A nanobody against the RNA polymerase subunit Rpo11

A surface where helices lie beside β-strands poses a mixed chemical problem. Nonpolar side chains sit among charged and polar groups, and a partner must fit their shape while compensating for the water it displaces. Here that surface belongs to Rpo11, a DNA-directed RNA polymerase subunit from Nitrososphaerota, and the binder is a 123-residue nanobody. Nothing below is measured; every structure and every effect is a prediction.

The target sequence is: MKAELENYKSNEVNLNVSEDISILYIVQHELLNQKEVEFAGVVLKHQLKEDFSFRIVTKKSKPLDVLHKALQSSSDNAVKVKEMIESEINKEKSAGSA

The starting nanobody is: QVQLVESGGGLVQPGGSLRLSCAASGFTISDYATTWVRQAPGKGPEWIATILRSGSTLYDDSTKGRFTISRDNAKNTLYLQMTSLKPEDTALYYCAKGRYKHFFDFYGADYYRGPGTQVTVSS

This is the structural model for those sequences.
Amino acid sequence: MKAELENYKSNEVNLNVSEDISILYIVQHELLNQKEVEFAGVVLKHQLKEDFSFRIVTKKSKPLDVLHKALQSSSDNAVKVKEMIESEINKEKSAGSA
Amino acid sequence: QVQLVESGGGLVQPGGSLRLSCAASGFTISDYATTWVRQAPGKGPEWIATILRSGSTLYDDSTKGRFTISRDNAKNTLYLQMTSLKPEDTALYYCAKGRYKHFFDFYGADYYRGPGTQVTVSS
């Protein structure tokens, strides 16, 4: 995955993303939960090149601070899921040994 | 039930102007980011513009300066004002509403749209 900032403004950032935009969908939920996010969306720049534009518009906060918070939250959630899965694996090992 | 019905398309000469309308029902248009999209024969859909809940507007670079998105909240209607029309603007134009109020996923196809209105720019 490659990502570049484009059209950065005081309350707006655009990320050009190529190859794989799955990370943008992962952070989408966290972005939607922030009151400072007025808009977040994935738009097509070049369909044949699979180049995507990810636009974030905020009310007052800096868009990169909002994005950073959403990325941190997404990382924390992934760790929580990992820990839950590890717990279930350990339960299955114990049940199978019993 | 969410419905979107586009109108205002037609045949127009190069350099001409048109205003498209999108009548919305089943939701309040000012509560959602709403979008104009076009699709020419044999091509994929192309995002044009989005008007945000705040009234702020976002445009694709290819039509910026020629096309203007707006809405009338009292009529629950979205508009696209097109000027300086070119033959490459020939397409089916439709309005769209995403599942979420402040998020639009153009690629996920998780949005509501109307049947569209045809715009043909030809001599």
């Amino acid at each position: 995955m490659k990502a570049e900032l484009e059209n950065y403004k005081s309350n707006e950032v655009n990320l050009n993303v190529s190859e794989d935009i799955s990370i943008l969908y992962i952070v989408q939920h966290e972005l939607l939960n922030q009151k400072e996010v007025e808009f977040a969306g994935v738009v097509l720049k070049h369909q044949l090149k699979e180049d995507f534009s990810f636009r974030i518009v905020t009310k007052k906060s800096k868009p990169l601070d909002v994005l950073h918070k959403a990325l941190q939250s997404s990382s924390d959630n992934a760790v929580k899921v990992k820990e839950m899965i590890e717990s279930e694996i350990n339960k299955e090992k114990s049940a199978g040994s019993a | 039930q969410v419905q979107l019905v586009e109108s205002g398309g037609g045949l127009v000469q190069p350099g001409g102007s048109l205003r498209l309308s999108c009548a919305a029902s089943g939701f309040t248009i000012s509560d959602y980011a709403t979008t104009w999209v076009r699709q020419a024969p044999g091509k994929g859909p192309e995002w044009i513009a989005t008007i945000l809940r705040s009234g702020s507007t976002l445009y694709d670079d290819s039509t910026k300066g020629r096309f203007t998105i707006s809405r009338d909240n009292a009529k629950n209607t979205l508009y696209l004002q097109m000027t300086s029309l070119k033959p490459e603007d020939t397409a089916l134009y439709y309005c769209a509403k995403g599942r979420y109020k402040h998020f639009f996923d153009f690629y996920g196809a998780d949005y509501y749209r109307g049947p569209g209105t045809q715009v043909t720019v030809s001599s």

Numbering runs sequentially along each chain and follows no antibody scheme. Every mutation is in the nanobody, whose binding loops are CDR1, CDR2 and CDR3. Each design is made from and compared with the parent, the best design so far, which changes only when it is surpassed.

The first design combines L58Q in CDR2 with F104L and D105V in CDR3. The starting nanobody has no reliable placement on the target, so its residues have no assignable contacts. Binding with these mutations is predicted to worsen. The variant is also unplaced, and no single change can be blamed.

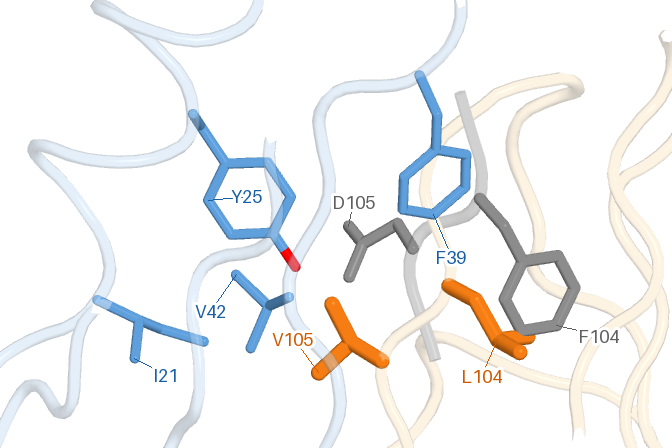
F104L and D105V with target I21, Y25, F39 and V42, showing old side chains in gray, new ones in orange and target residues in blue. Dashes in these pictures mark polar contacts in a single prediction; the text follows the consensus of the predictions, so the two can differ.

Y107F removes a hydroxyl from CDR3. Given this mutation, the variant is expected to fall short of the parent in binding the target. The hydroxyl may be useful, although no partner for it can be identified.

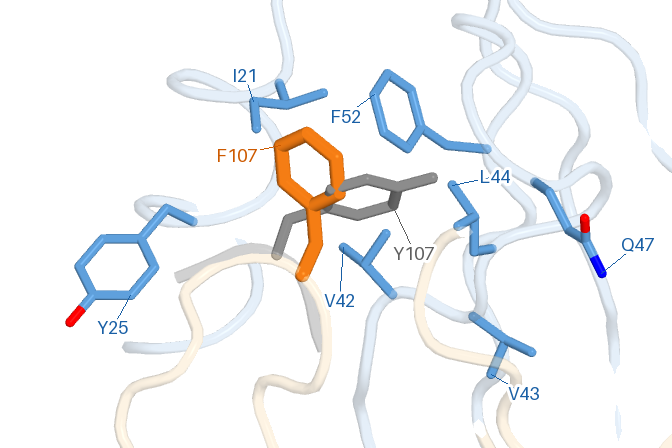
Y107F with target I21, L44 and F52.

Y100F makes the same change earlier in the loop. This variant is modelled to associate about as readily as the parent and is not kept. Its F100 rests against target L32, a nonpolar contact that brings no evident gain.

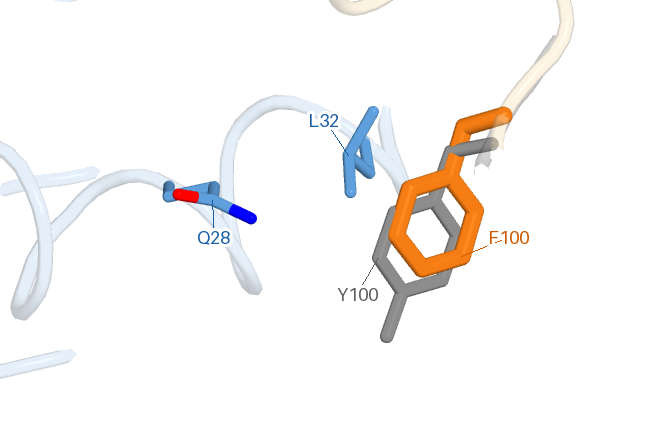
Y100F with target Q28 and L32.

S54G in CDR2 comes together with F103Y and G108A in CDR3. Predicted binding worsens. Adding or removing glycine can alter a loop's flexibility, but there is no dependable pose against which to check that explanation.

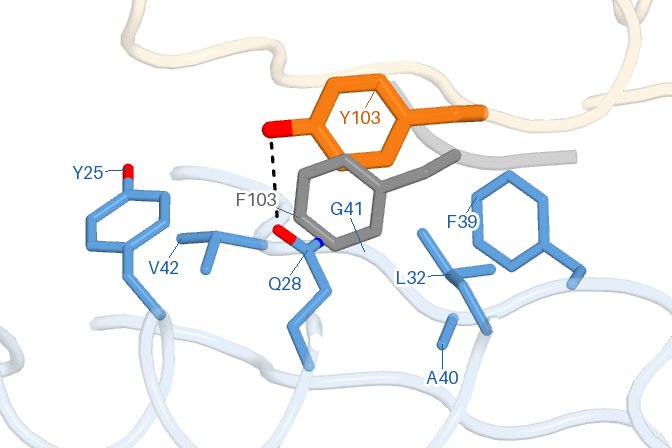
F103Y with target Q28, L32 and A40.

S54H and F104Y add an imidazole to CDR2 and a hydroxyl to CDR3. Given this pair, the variant is expected to bind less well than the parent. Its placement is uncertain, leaving the cause open.

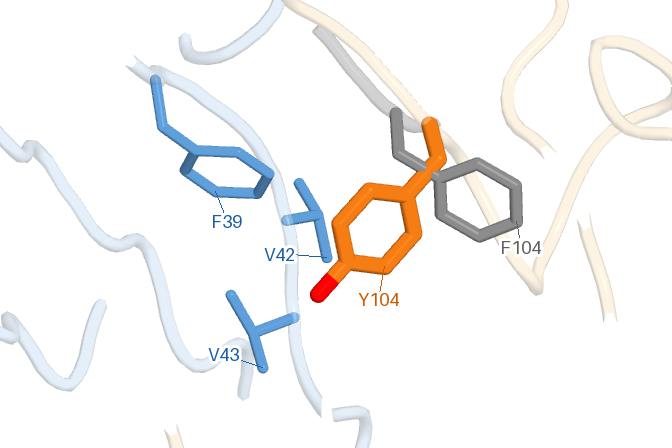
F104Y with target F39, V42 and V43.

H102L and F104V exchange two CDR3 rings for branched aliphatic side chains. The variant is computed to associate less readily than the parent, again without contacts to explain the result.

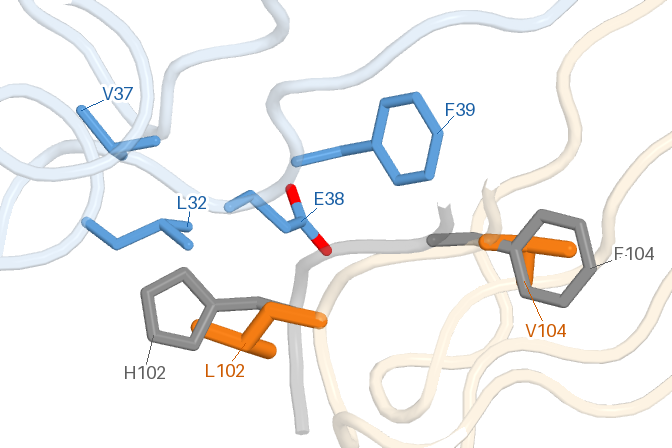
H102L and F104V with target L32, V37, E38 and F39.

Y107E puts a carboxylate in place of an aromatic side chain. Binding with Y107E is predicted to worsen. No clear pose emerges, but the losses with both phenylalanine and glutamate suggest that this position prefers the whole tyrosine.

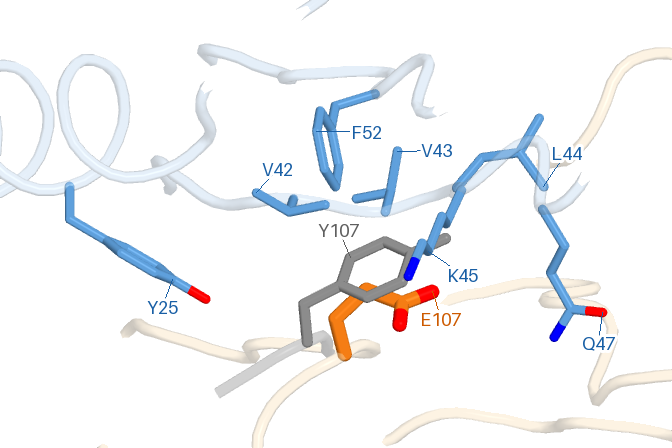
Y107E with target L44, K45 and F52.

F103Y now appears alone. The variant is expected to roughly equal the parent in binding, remains unplaced and is not kept. The earlier loss in the design containing it therefore probably involves S54G, G108A or the combination.

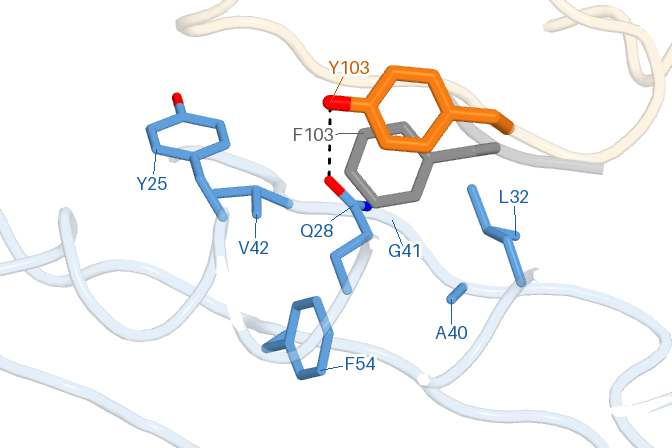
F103Y with target Q28, L32, A40 and G41.

H102R and F106L bring a long cationic side chain and an aliphatic one into CDR3. This variant is modelled to associate more readily than the parent and takes its place. A defined pose appears, in which binder R102 hydrogen bonds to the backbone of target L32, Q34 and V37 and lies against target L32 and E38. Main-chain hydrogen bonds join binder R102 to target A40 and binder L106 to target V42. Arginine plausibly suits the site because its guanidinium can reach several carbonyls near the end of a helix, though neither mutation is tested alone.

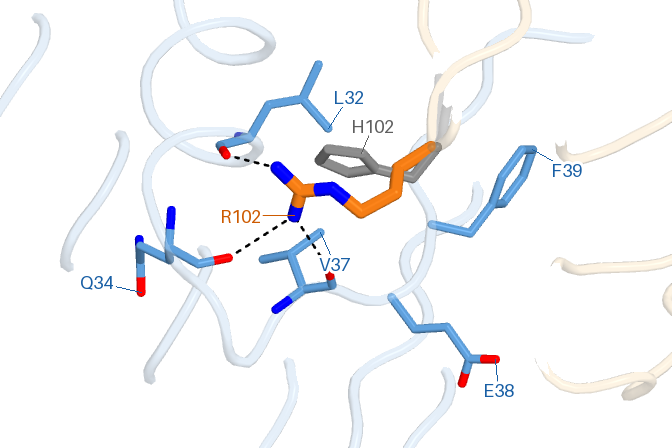
H102R with target L32, Q34, V37 and E38.

T50K changes a CDR2 threonine that lies against F39, on a target strand. Binding with T50K is predicted to worsen sharply, and the defined pose disappears. A long, charged side chain probably fits poorly beside that ring.

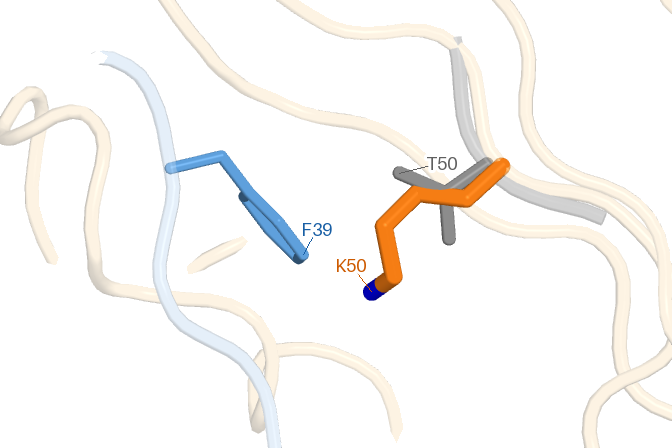
T50K, laid onto the parent's pose, with target F39.

L58G deletes a CDR2 side chain that touches target F39 and V57. Given L58G, the variant is expected to fall far short of the parent in binding. It has no settled placement, likely because glycine uncovers a nonpolar patch and loosens the backbone.

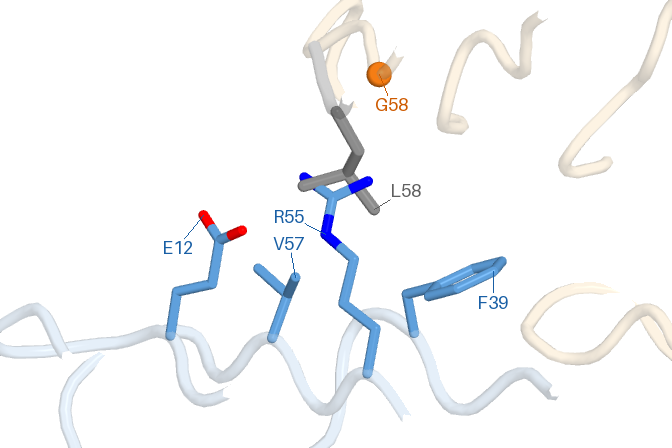
L58G with target E12, F39, R55 and V57.

A33W enlarges a CDR1 residue that also contacts target F39. The variant is computed to associate less readily than the parent and cannot be placed reliably. A space that accepts a methyl group may be too tight for an indole.

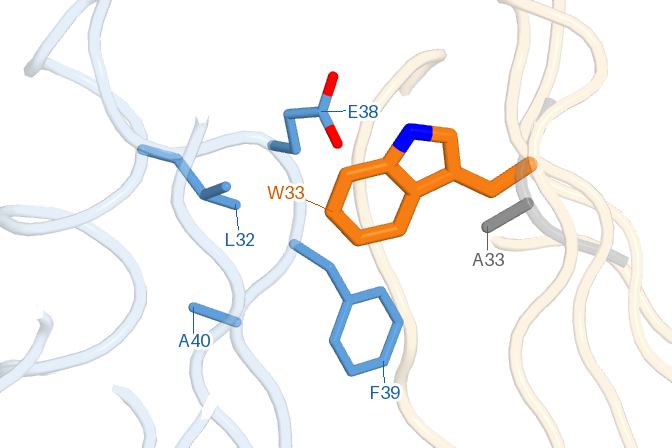
A33W with target L32, E38 and F39.

F104G removes a CDR3 ring that meets target F39, at a residue whose main chain bonds to those of target A40 and V42. Predicted binding worsens greatly, and the pose is lost. The ring may both cover nonpolar surface and steady the backbone pairing.

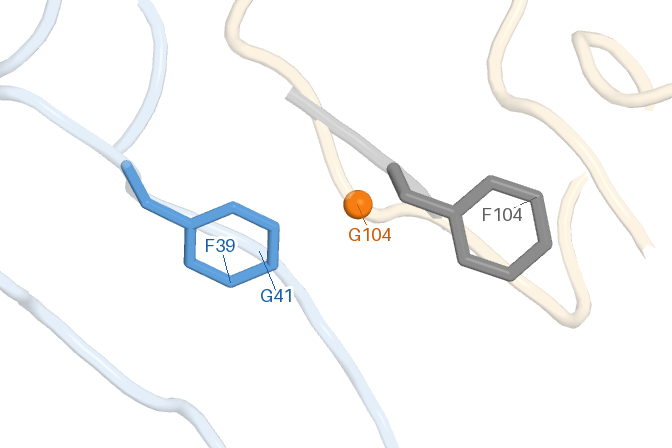
F104G with target F39 and G41.

D105G and G108L come together in CDR3. Binder D105 hydrogen bonds to target Y25 and touches target Y25 and V42, while binder G108 only grazes that tyrosine. Given the pair, the variant is expected to trail the parent in binding. No firm pose remains, and either lost polar contact or added bulk could be responsible.

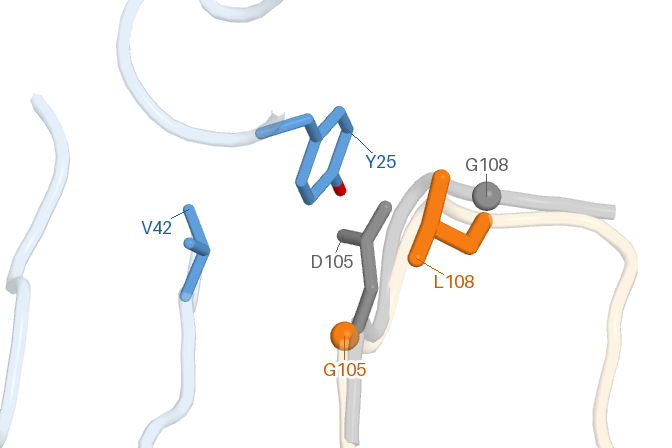
D105G and G108L with target Y25 and V42.

F103S replaces a CDR3 ring that lies across target Q28, L32, A40 and G41. The variant is modelled to associate far more readily and becomes the parent. S103 only brushes the target, but binder D105 trades its hydrogen bond with target Y25 for bonds to target Q28 and the backbone of target V42. Binder T50 loses contact with target F39, and binder F104 loses its main-chain bond to target A40. Since tyrosine at position 103 made little difference, a reasonable inference is that either ring hinders the loop from settling, whereas serine leaves room.

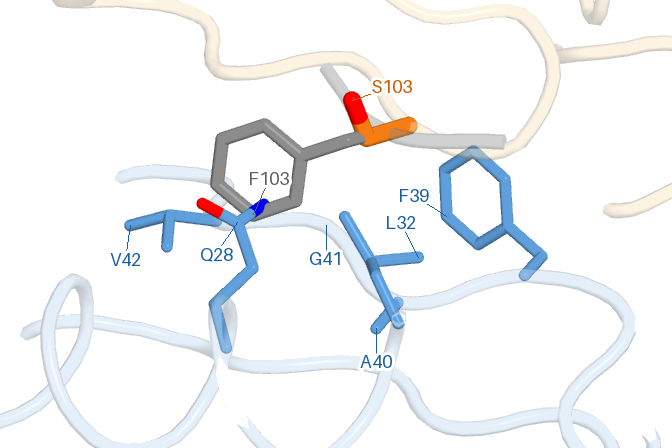
F103S with target Q28, L32, F39 and A40.

F104Y adds a hydroxyl to the residue that contacts target F39 and pairs with the backbone of target V42. Binding with F104Y is predicted to worsen severely. Y104 touches target F39 and V43, but binder residues 104, 105 and 106 all lose their bonds to the backbone of target V42, and binder D105 returns from target Q28 to Y25. Gains elsewhere, including a bond from the backbone of binder G44 to target Q47, do not compensate. The hydroxyl seems to shift the loop away from the strand.

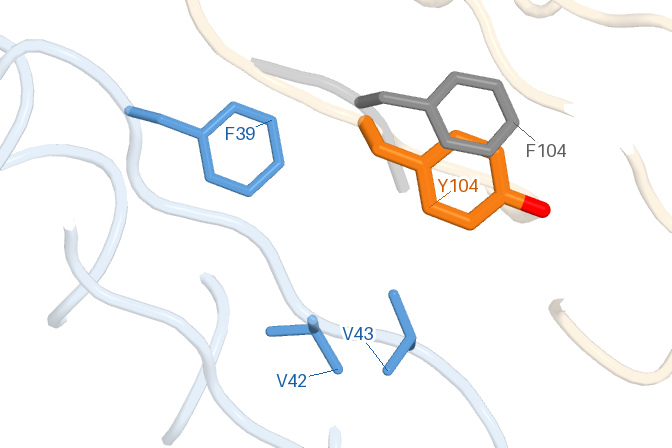
F104Y with target F39, V42 and V43.

A33G, L52I and D105N alter all three loops. Binder A33 contacts target F39, and binder L52 contacts target E38, F39 and V57. Binder D105 lies against target Y25 and V42 while bonding to target Q28 and the V42 backbone. Given these mutations, the variant is expected to surpass the parent in binding, and all three are carried forward. G33 now just skims target F39, I52 gives up target E38, and N105 keeps the hydrogen bonds without a charge. Binder W47, T50 and L58 gain contacts with target R55, F39 and E12, respectively. The nanobody may sit more snugly on the strands, but the credit cannot be divided.

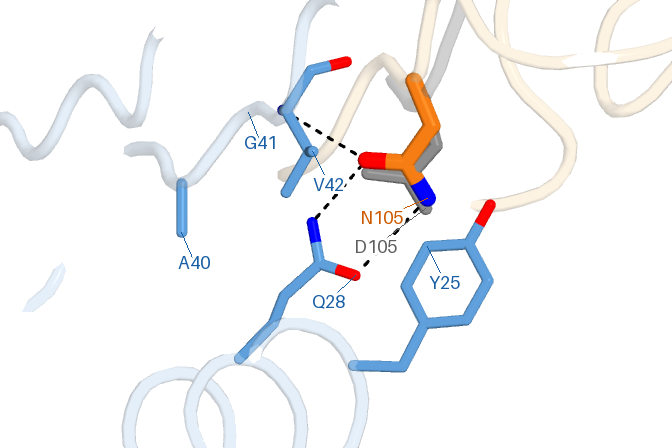
D105N with target Y25, Q28 and V42.

Y100H changes a CDR3 residue with no persistent target contact. The variant is computed to associate about as readily as the parent and is not kept. H100 reaches target L32, as phenylalanine did, so this contact appears to matter little.

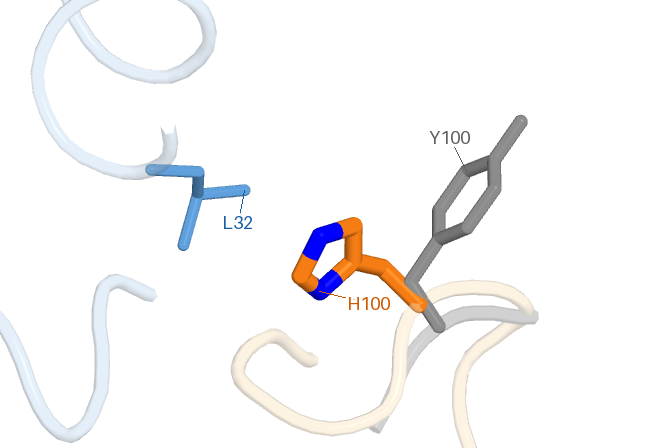
Y100H with target L32.

L58Y and Y59E change neighbours in CDR2. Binder L58 touches target E12, F39, R55 and V57, and the backbone of binder Y59 hydrogen bonds to target R55. Binding with this pair is predicted to worsen greatly. Y58 retains only target E12 and V57, and E59 makes no lasting contact. Binder I52 also parts from target V57, and binder D60 loses its salt bridge to target K45. The larger ring, the new charge or both may displace this face of the nanobody.

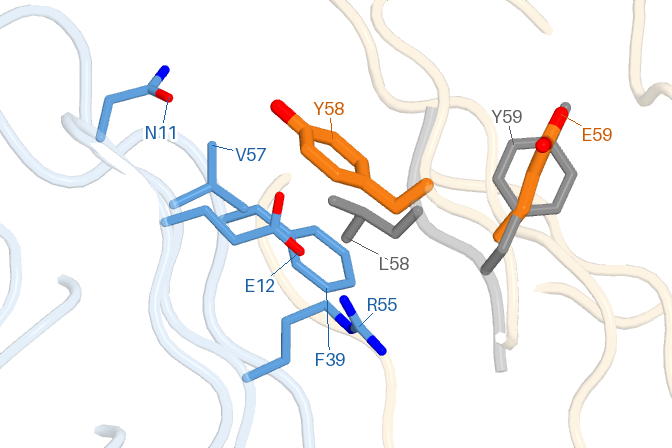
L58Y and Y59E with target E12, F39, R55 and V57.

The best design overall carries A33G, L52I, H102R, F103S, D105N and F106L. It is predicted to bind far better than the starting nanobody, although its modelled interface is only moderately certain.

Its sequence is: QVQLVESGGGLVQPGGSLRLSCAASGFTISDYGTTWVRQAPGKGPEWIATIIRSGSTLYDDSTKGRFTISRDNAKNTLYLQMTSLKPEDTALYYCAKGRYKRSFNLYGADYYRGPGTQVTVSS

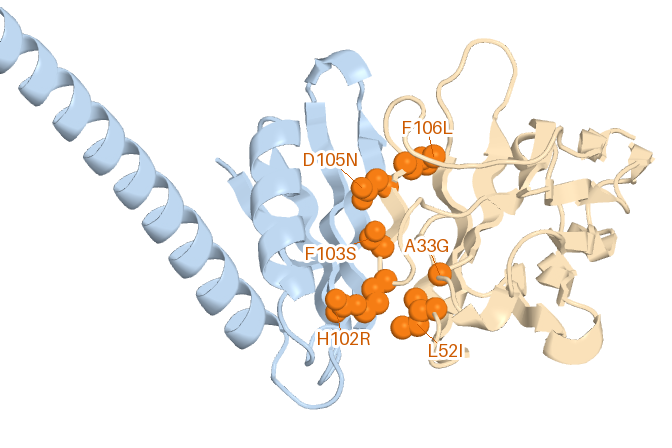
The whole final complex, with the target pale blue, the binder pale orange and side chains that differ from the start as orange spheres.

The predictions favor a binder whose CDR3 pairs, backbone to backbone, with the target strand at A40, V42 and L44. In the preferred loop, arginine at 102 reaches the target backbone around the helix end, a small residue at 103 leaves room, and phenylalanine at 104 covers target F39. Asparagine or aspartate at 105 bonds to target Q28, leucine at 106 meets target V43, and tyrosine at 107 lies against target I21, L44 and F52.

Outside that loop, they favor compact, uncharged side chains around target F39 and V57, supplied by binder T50, I52 and L58, with a small residue at binder position 33. Framework W47 and D60 meet target R55 and K45, though neither is tested by mutation. The predictions disfavor lysine at binder position 50, bulk at 33 or 103, glycine at 58 or 104, tyrosine at 104, and the pairing of L58Y with Y59E.